The target was the FeoA domain protein from Candidatus Prometheoarchaeum syntrophicum.

Target sequence: MKLVESKNNLRNLSEIPINNIPLDTIVTVSHIRAGLKATQRLSGMGITPGVQIKVISQAPFRGPIQIIVRGTRLAIGAGLAMKIFVYNNFH

Starting nanobody binder, numbered sequentially along its chain: QVQLQESGGGLVQAGGSLRLSCAASGSTVSTNIMTWYRQAPGKQREWVATMNIWGETSYASSVEGRFTLSRDNAKNTVYLQMNSLKPEDTAVYYCNLLTTKSSYWGQGTQVTVSS

Structure prediction before any mutation:
Amino acid sequence: MKLVESKNNLRNLSEIPINNIPLDTIVTVSHIRAGLKATQRLSGMGITPGVQIKVISQAPFRGPIQIIVRGTRLAIGAGLAMKIFVYNNFH
Amino acid sequence: QVQLQESGGGLVQAGGSLRLSCAASGSTVSTNIMTWYRQAPGKQREWVATMNIWGETSYASSVEGRFTLSRDNAKNTVYLQMNSLKPEDTAVYYCNLLTTKSSYWGQGTQVTVSS
């Protein structure tokens, strides 16, 4: 029996910007791919490696994403969201 | 039952171009998030480009301006046009389809860029 999911070992190594994740998913931050200033901004918002984030909504046309981080709802612009890499595995 | 088949890889000289294809069956490319990843020997798998459900594209900084992601809904296929190829683009390229519940992977296609 051939299962597409039998190749899922690759999932644990795969990272993607958070604004490319389906809505209503919970994801774990892998790393921040940004300069010092942007990394400090994200850290101040509670967005650091290992933190879980729930993706709530995303507006089309490179719109902001709405997320929940540690119980707080935040809006993140697309440019900053592209710097937040998460594991491509969903809950 | 979702299957992805990549094709179009090969050997090319630096500065050259290749177009990769990812043909899907068992699911629809236009209603799911379609992503290309690549993995070079000894390196972690790297995100390359994504087309979201609205057809908007985004690219890793290392390929932006050189790679273009497109879609042909009639053929249920996404394409990655790779121009101005560099030796550091050498990798196995993987197509990924993300639904709200699962992600699906193709077998990969080798791209080798010689100097």

All structures and effects described here were computed rather than measured, and real binding may differ.

The first variant, with asparagine in place of Thr100 and arginine in place of Ser103 in the binder's CDR3, was predicted to be highly detrimental to binding. Thr100 had only grazed the target's Pro22 and Thr25, and Ser103 its Asn88, yet the variant could not be placed reliably. Such light contacts did not explain so large a loss.

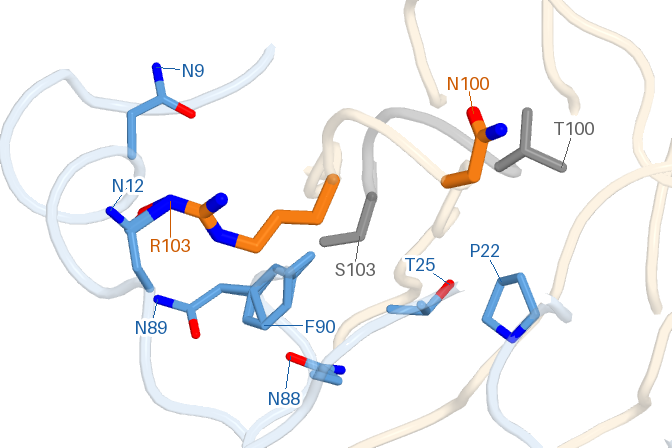
Arginine in place of Ser103 and asparagine in place of Thr100 near target Pro22, Thr25 and Asn88, with old side chains gray, new ones orange and target residues blue. Each close-up shows one of several predicted models, with close polar atoms joined by dashes; the text counts only contacts that most of the models share.

Predicted affinity with tyrosine in place of Ile33, phenylalanine in place of Tyr59 and arginine in place of Thr99 turned out far higher than the starting design's. In CDR1, Tyr33 kept isoleucine's packing against target Ile21 and Pro22 and added Asn20, while binder positions 59 and 99 stayed peripheral. The broader ring plausibly covered more surface, though its contribution was not isolated. All three substitutions were carried forward.

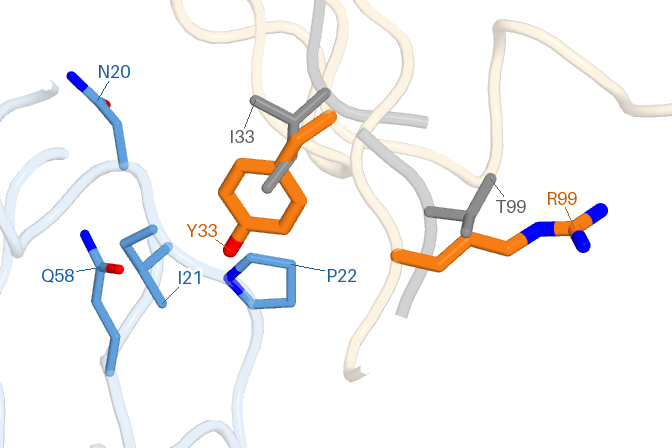
Tyrosine in place of Ile33 and arginine in place of Thr99, with target Asn20, Ile21 and Pro22.

Relative to the best design so far, asparagine in place of Tyr33 and glutamate in place of Asn96 made the modelled interaction much weaker. No dependable pose emerged. Removing the ring may have cost packing, and the longer, charged glutamate may have disrupted Asn96's hydrogen bond from CDR3 to target Asn88.

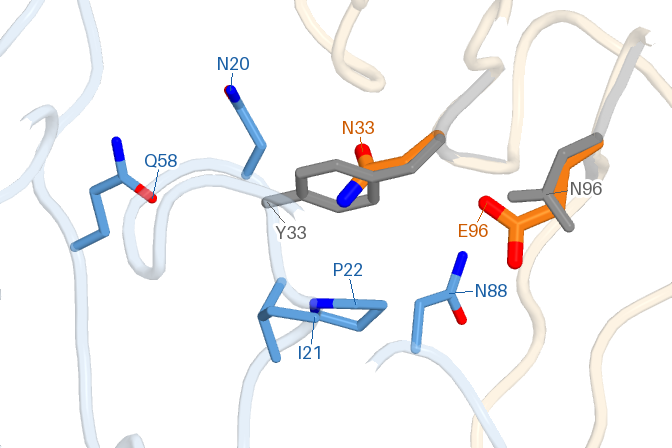
Asparagine in place of Tyr33 and glutamate in place of Asn96, overlaid on the earlier pose beside target Pro22 and Asn88.

In a word, the prediction for valine in place of Tyr33 and phenylalanine in place of Trp54 was worse. Of the tyrosine's three target partners, Val33 reached only Pro22. In CDR2, Phe54 held target Pro60 but lost Gln58. A backbone hydrogen bond gained between binder Thr57 and target Arg62 apparently did not make up for the reduced packing.

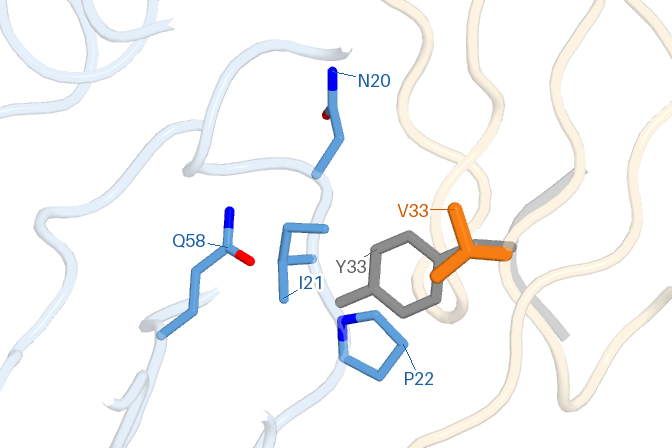
Valine in place of Tyr33, with target Asn20, Ile21 and Pro22.

Alanine in place of Ser58 and threonine in place of Lys101 greatly weakened predicted binding, leaving the pose uncertain. Ser58 in CDR2 had hydrogen-bonded to target Asn20 and rested against Met82, whereas Lys101 in CDR3 had merely brushed target Phe90 and His91. Alanine lacks the hydroxyl for that bond, but either substitution could have been responsible.

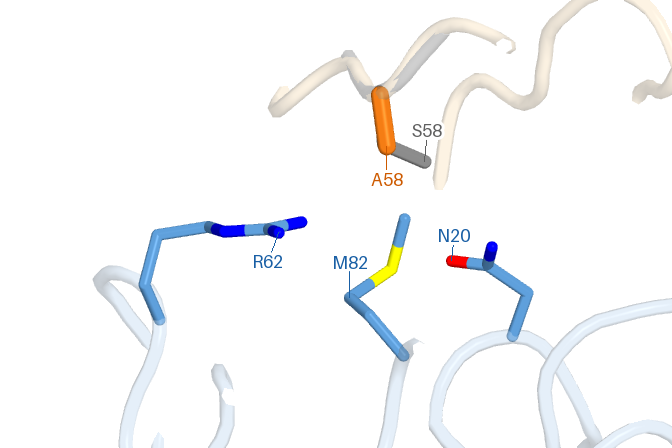
Alanine in place of Ser58, overlaid on the earlier pose beside target Asn20 and Met82.

With alanine in place of Thr57 and isoleucine in place of Leu98, the target was expected to be bound better than by the best design so far, and both were kept. Binder position 57 in CDR2 still only skimmed target Arg62. In CDR3, Leu98 had packed against target Ile21, Pro22, Asn88 and Phe90, while Ile98 met just Pro22 and Asn88. The contacts did not explain the gain.

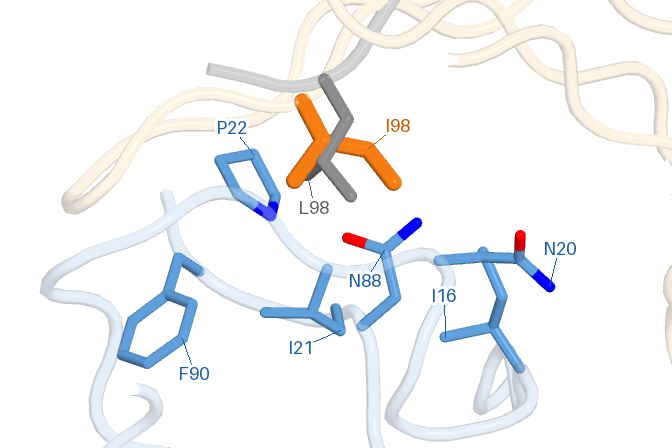
Isoleucine in place of Leu98, with target Ile21, Pro22, Asn88 and Phe90.

Applied to this binder, tyrosine in place of Ile98 and threonine in place of Ser102 were predicted to be strongly detrimental. Tyr98 kept target Pro22 but traded Asn88 for Thr25, and the light contact of position 102 moved from target Phe90 to His91. Hydrogen bonds from binder Gln39 to target Asn12 and binder Ser103 to target Asn88 disappeared, suggesting that the added bulk disturbed the wider fit.

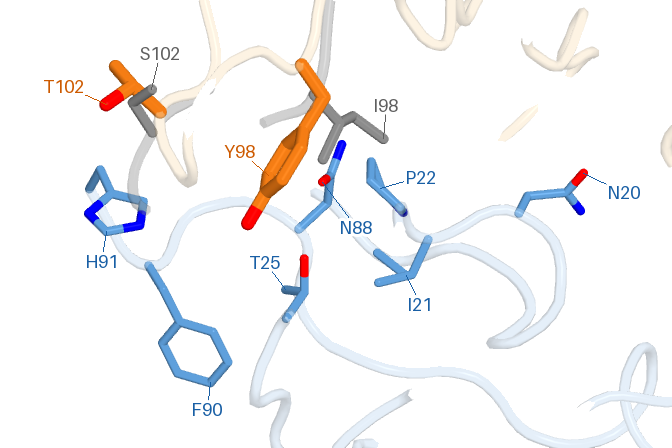
Tyrosine in place of Ile98 and threonine in place of Ser102, with target Pro22, Thr25, Asn88 and His91.

Computed affinity with alanine in place of Tyr33, phenylalanine in place of Trp54 and asparagine in place of Ser58 turned out about unchanged, and the variant was not adopted. Ala33 gave up the tyrosine's packing and the hydrogen bond it had by then formed to target Gln58, and binder Gln39 lost its bond to target Asn12. However, Phe54 lay against target Gln58, Ala59 and Pro60, and Asn58 preserved serine's contacts. These may have compensated, so the tyrosine was not indispensable.

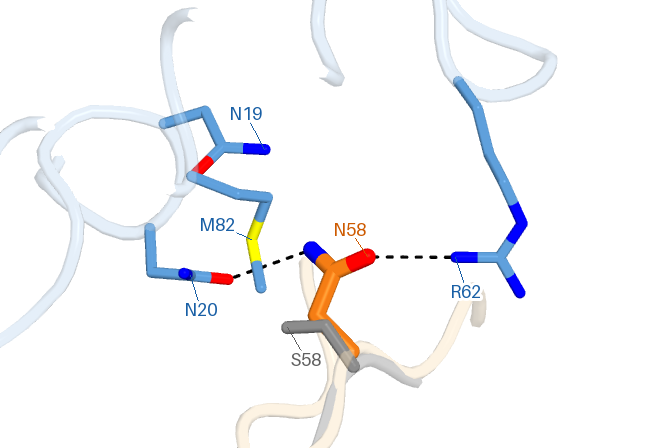
Asparagine in place of Ser58, with target Asn20 and Met82.

Compared with the best design so far, lysine in place of Tyr33 and proline in place of Ser103 made the predicted interaction far weaker, with no trustworthy pose. A flexible, charged lysine may have substituted poorly for a ring against target Ile21 and Pro22. Proline restricts the backbone and could not have supplied serine's hydrogen bond to target Asn88.

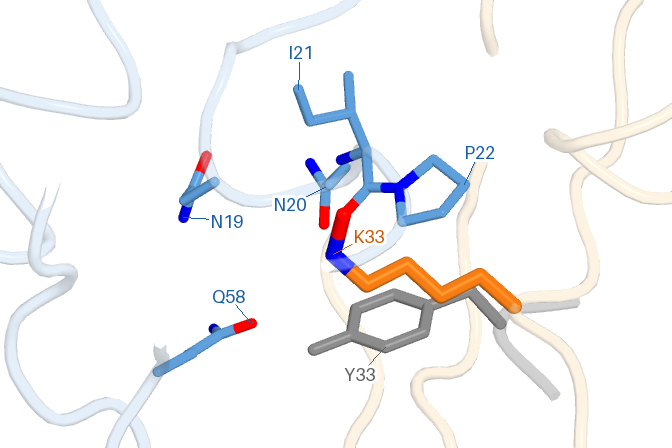
Lysine in place of Tyr33, with target Asn20, Ile21, Pro22 and Gln58.

The computed verdict on phenylalanine in place of Trp54, glycine in place of Glu56 and serine in place of Thr100 was worse. Phe54 kept target Pro60 but lost Gln58. Glu56 in CDR2 had packed against target Phe61 and hydrogen-bonded to the backbone of Phe61 and Arg62, while Thr100 had leaned on target Asp24. Neither Gly56 nor Ser100 held a lasting contact, so shorter reach was a plausible shared cause.

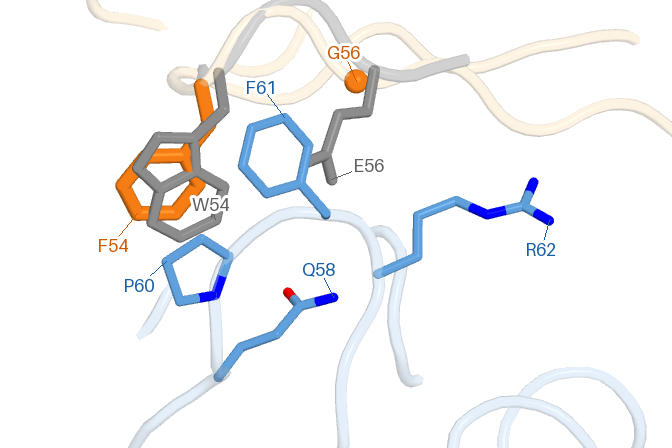
Phenylalanine in place of Trp54 and glycine in place of Glu56, with target Gln58, Pro60, Phe61 and Arg62.

Valine in place of Thr50 and aspartate in place of Asn96 sharply weakened modelled binding, and no reliable pose was found. Thr50 in CDR2 had sat against target Asn20, and Asn96 had hydrogen-bonded to target Asn88. Both substitutions roughly preserved shape, which pointed to chemistry: valine lacks a hydroxyl, and aspartate exchanges a hydrogen-bond donor for a negative charge.

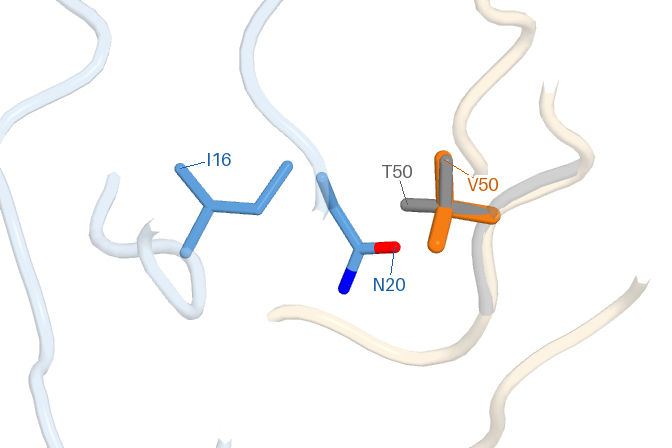
Valine in place of Thr50, overlaid on the earlier pose beside target Ile16 and Asn20.

With glutamate in place of Tyr33 and glycine in place of Ser103, the target was expected to be bound far worse than by the best design so far. The binder adopted a different pose, in which Glu33 only grazed target Arg62 and Gly103 had no stable partner. Losing both the ring's contacts and serine's bond to target Asn88 may have undermined the original arrangement.

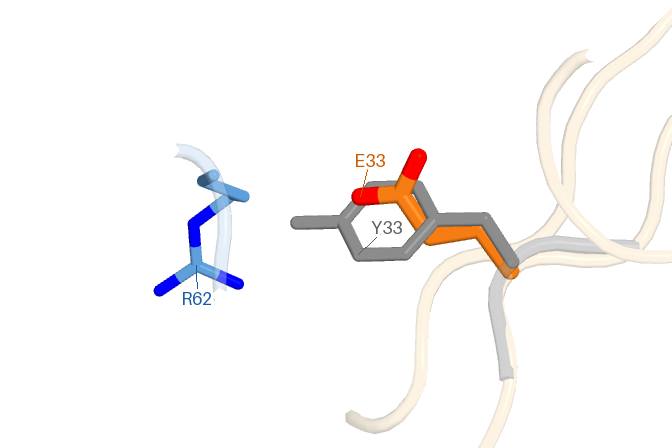
Glutamate in place of Tyr33 near target Arg62, with the old binder overlaid on the new pose.

Serine in place of Tyr33 and glycine in place of Ile98 were predicted to be very detrimental to binding. The pose changed, and neither new residue stayed in contact with the target. Both old side chains had rested on target Pro22, so shrinking them together probably removed a shared anchor.

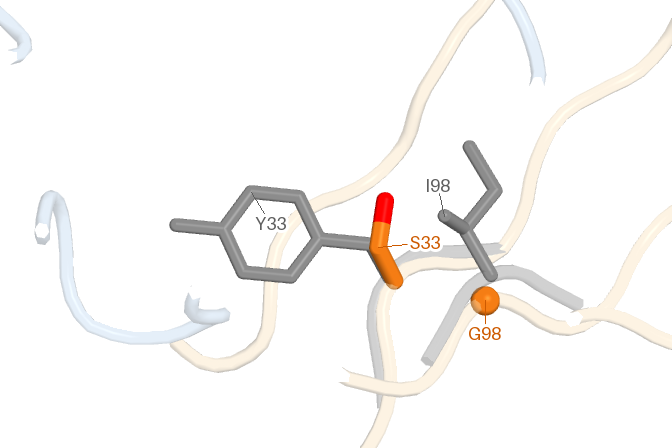
Serine in place of Tyr33 and glycine in place of Ile98, with the old binder overlaid on the new pose.

Predicted affinity with tyrosine in place of both Thr50 and Ser58 turned out much lower, and the binder had no convincing placement. Both small CDR2 residues had met target Asn20, with Ser58 also against target Met82. Two large rings probably could not fit around the same asparagine.

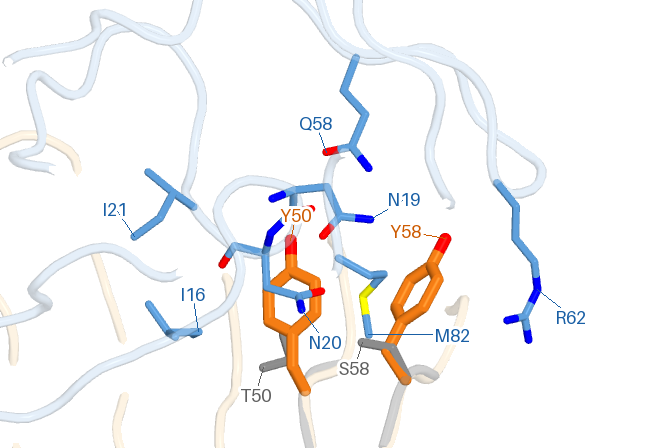
Tyrosine in place of Thr50 and Ser58, overlaid on the earlier pose beside target Asn20 and Met82.

Relative to the best design so far, tyrosine in place of Thr50 and asparagine in place of Thr100 made the computed interaction much weaker. The threonines had packed against target Asn20 and Asp24 respectively, and the new pose was unresolved. Crowding at Asn20 was plausible, but Asn100 had also appeared in the first variant, so the blame could not be assigned.

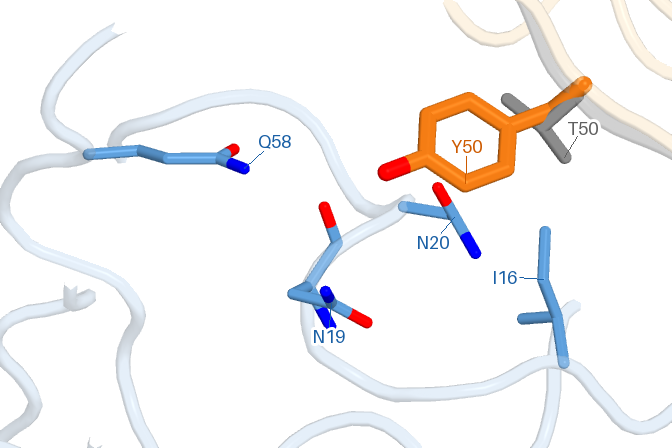
Tyrosine in place of Thr50, overlaid on the earlier pose beside target Ile16 and Asn20.

Summed up in a word, serine in place of Thr35, threonine in place of Ser58 and alanine in place of Thr100 were predicted to be worse. Ser35 in CDR1 still only brushed target Ile16, and Thr58 retained serine's contacts, but Ala100 let go of target Asp24. The binder's framework Tyr37 gained packing against target Ile16 while losing its packing and backbone hydrogen bond with Glu15, perhaps an unfavorable exchange.

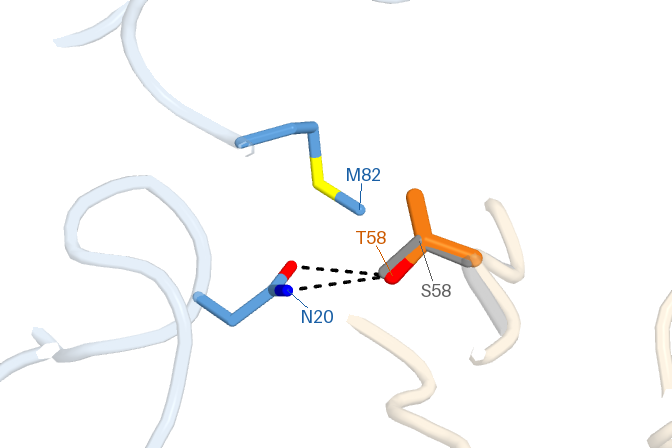
Threonine in place of Ser58, with target Asn20 and Met82.

Valine in place of Thr35 and aspartate in place of Thr100 improved predicted binding, and both were kept. Val35 packed against target Ile16, which threonine had scarcely reached, plausibly because a methyl suits that nonpolar neighbor better than a hydroxyl. Asp100 left target Asp24 and only skimmed Pro22 and Thr25. Binder Tyr33 gained a hydrogen bond to the target's Ile21 backbone, Trp47 gained packing against target Phe85, and Thr50 replaced Ser58 in bonding to target Asn20. Binder Gln39 lost its bond to target Asn12, and Ile98 its packing against target Asn88. Neither substitution could be credited alone.

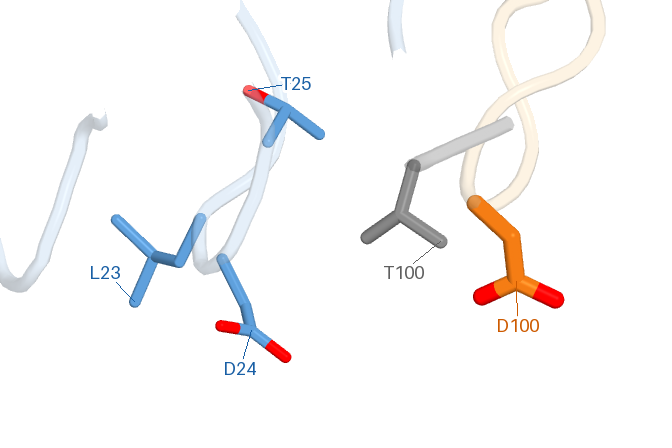
Aspartate in place of Thr100, with target Leu23, Asp24 and Thr25.

That variant was the best overall, with a confidently modelled interface and far better predicted binding than the start. It had acquired Tyr33, Val35, Ala57, Phe59, Ile98, Arg99 and Asp100.

Final sequence: QVQLQESGGGLVQAGGSLRLSCAASGSTVSTNYMVWYRQAPGKQREWVATMNIWGEASFASSVEGRFTLSRDNAKNTVYLQMNSLKPEDTAVYYCNLIRDKSSYWGQGTQVTVSS

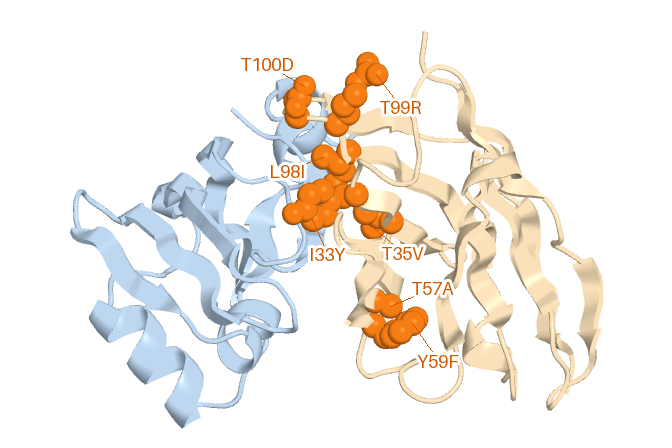
The whole final complex, with the target pale blue, the binder pale orange and side chains that differ from the start as orange spheres.

For this target, the predictions favored nonpolar cover of its Ile16, Ile21 and Pro22, supplied by a binder with tyrosine at 33 and branched aliphatic residues at 35 and 98. Framework aromatics extended that surface, with Tyr37 and Trp105 at target Ser14 and Trp47 across target Ile16, Pro17, Met82 and Phe85. In CDR2, they favored a large ring at 54 against target Gln58 and Pro60, glutamate at 56 reaching the target's Phe61 backbone, and compact polar residues at 50 and 58 near target Asn20 and Met82. In CDR3, neutral Asn96 and Ser103 hydrogen-bonded to target Asn88, while Lys101 lay against target Phe90 and His91. The choices to avoid, all judged only in combination with other substitutions, were tyrosine at binder positions 50, 58 or 98, charge at 33 or 96, loss of the hydroxyl at 50 or 103, and shrinking 33 and 98 together.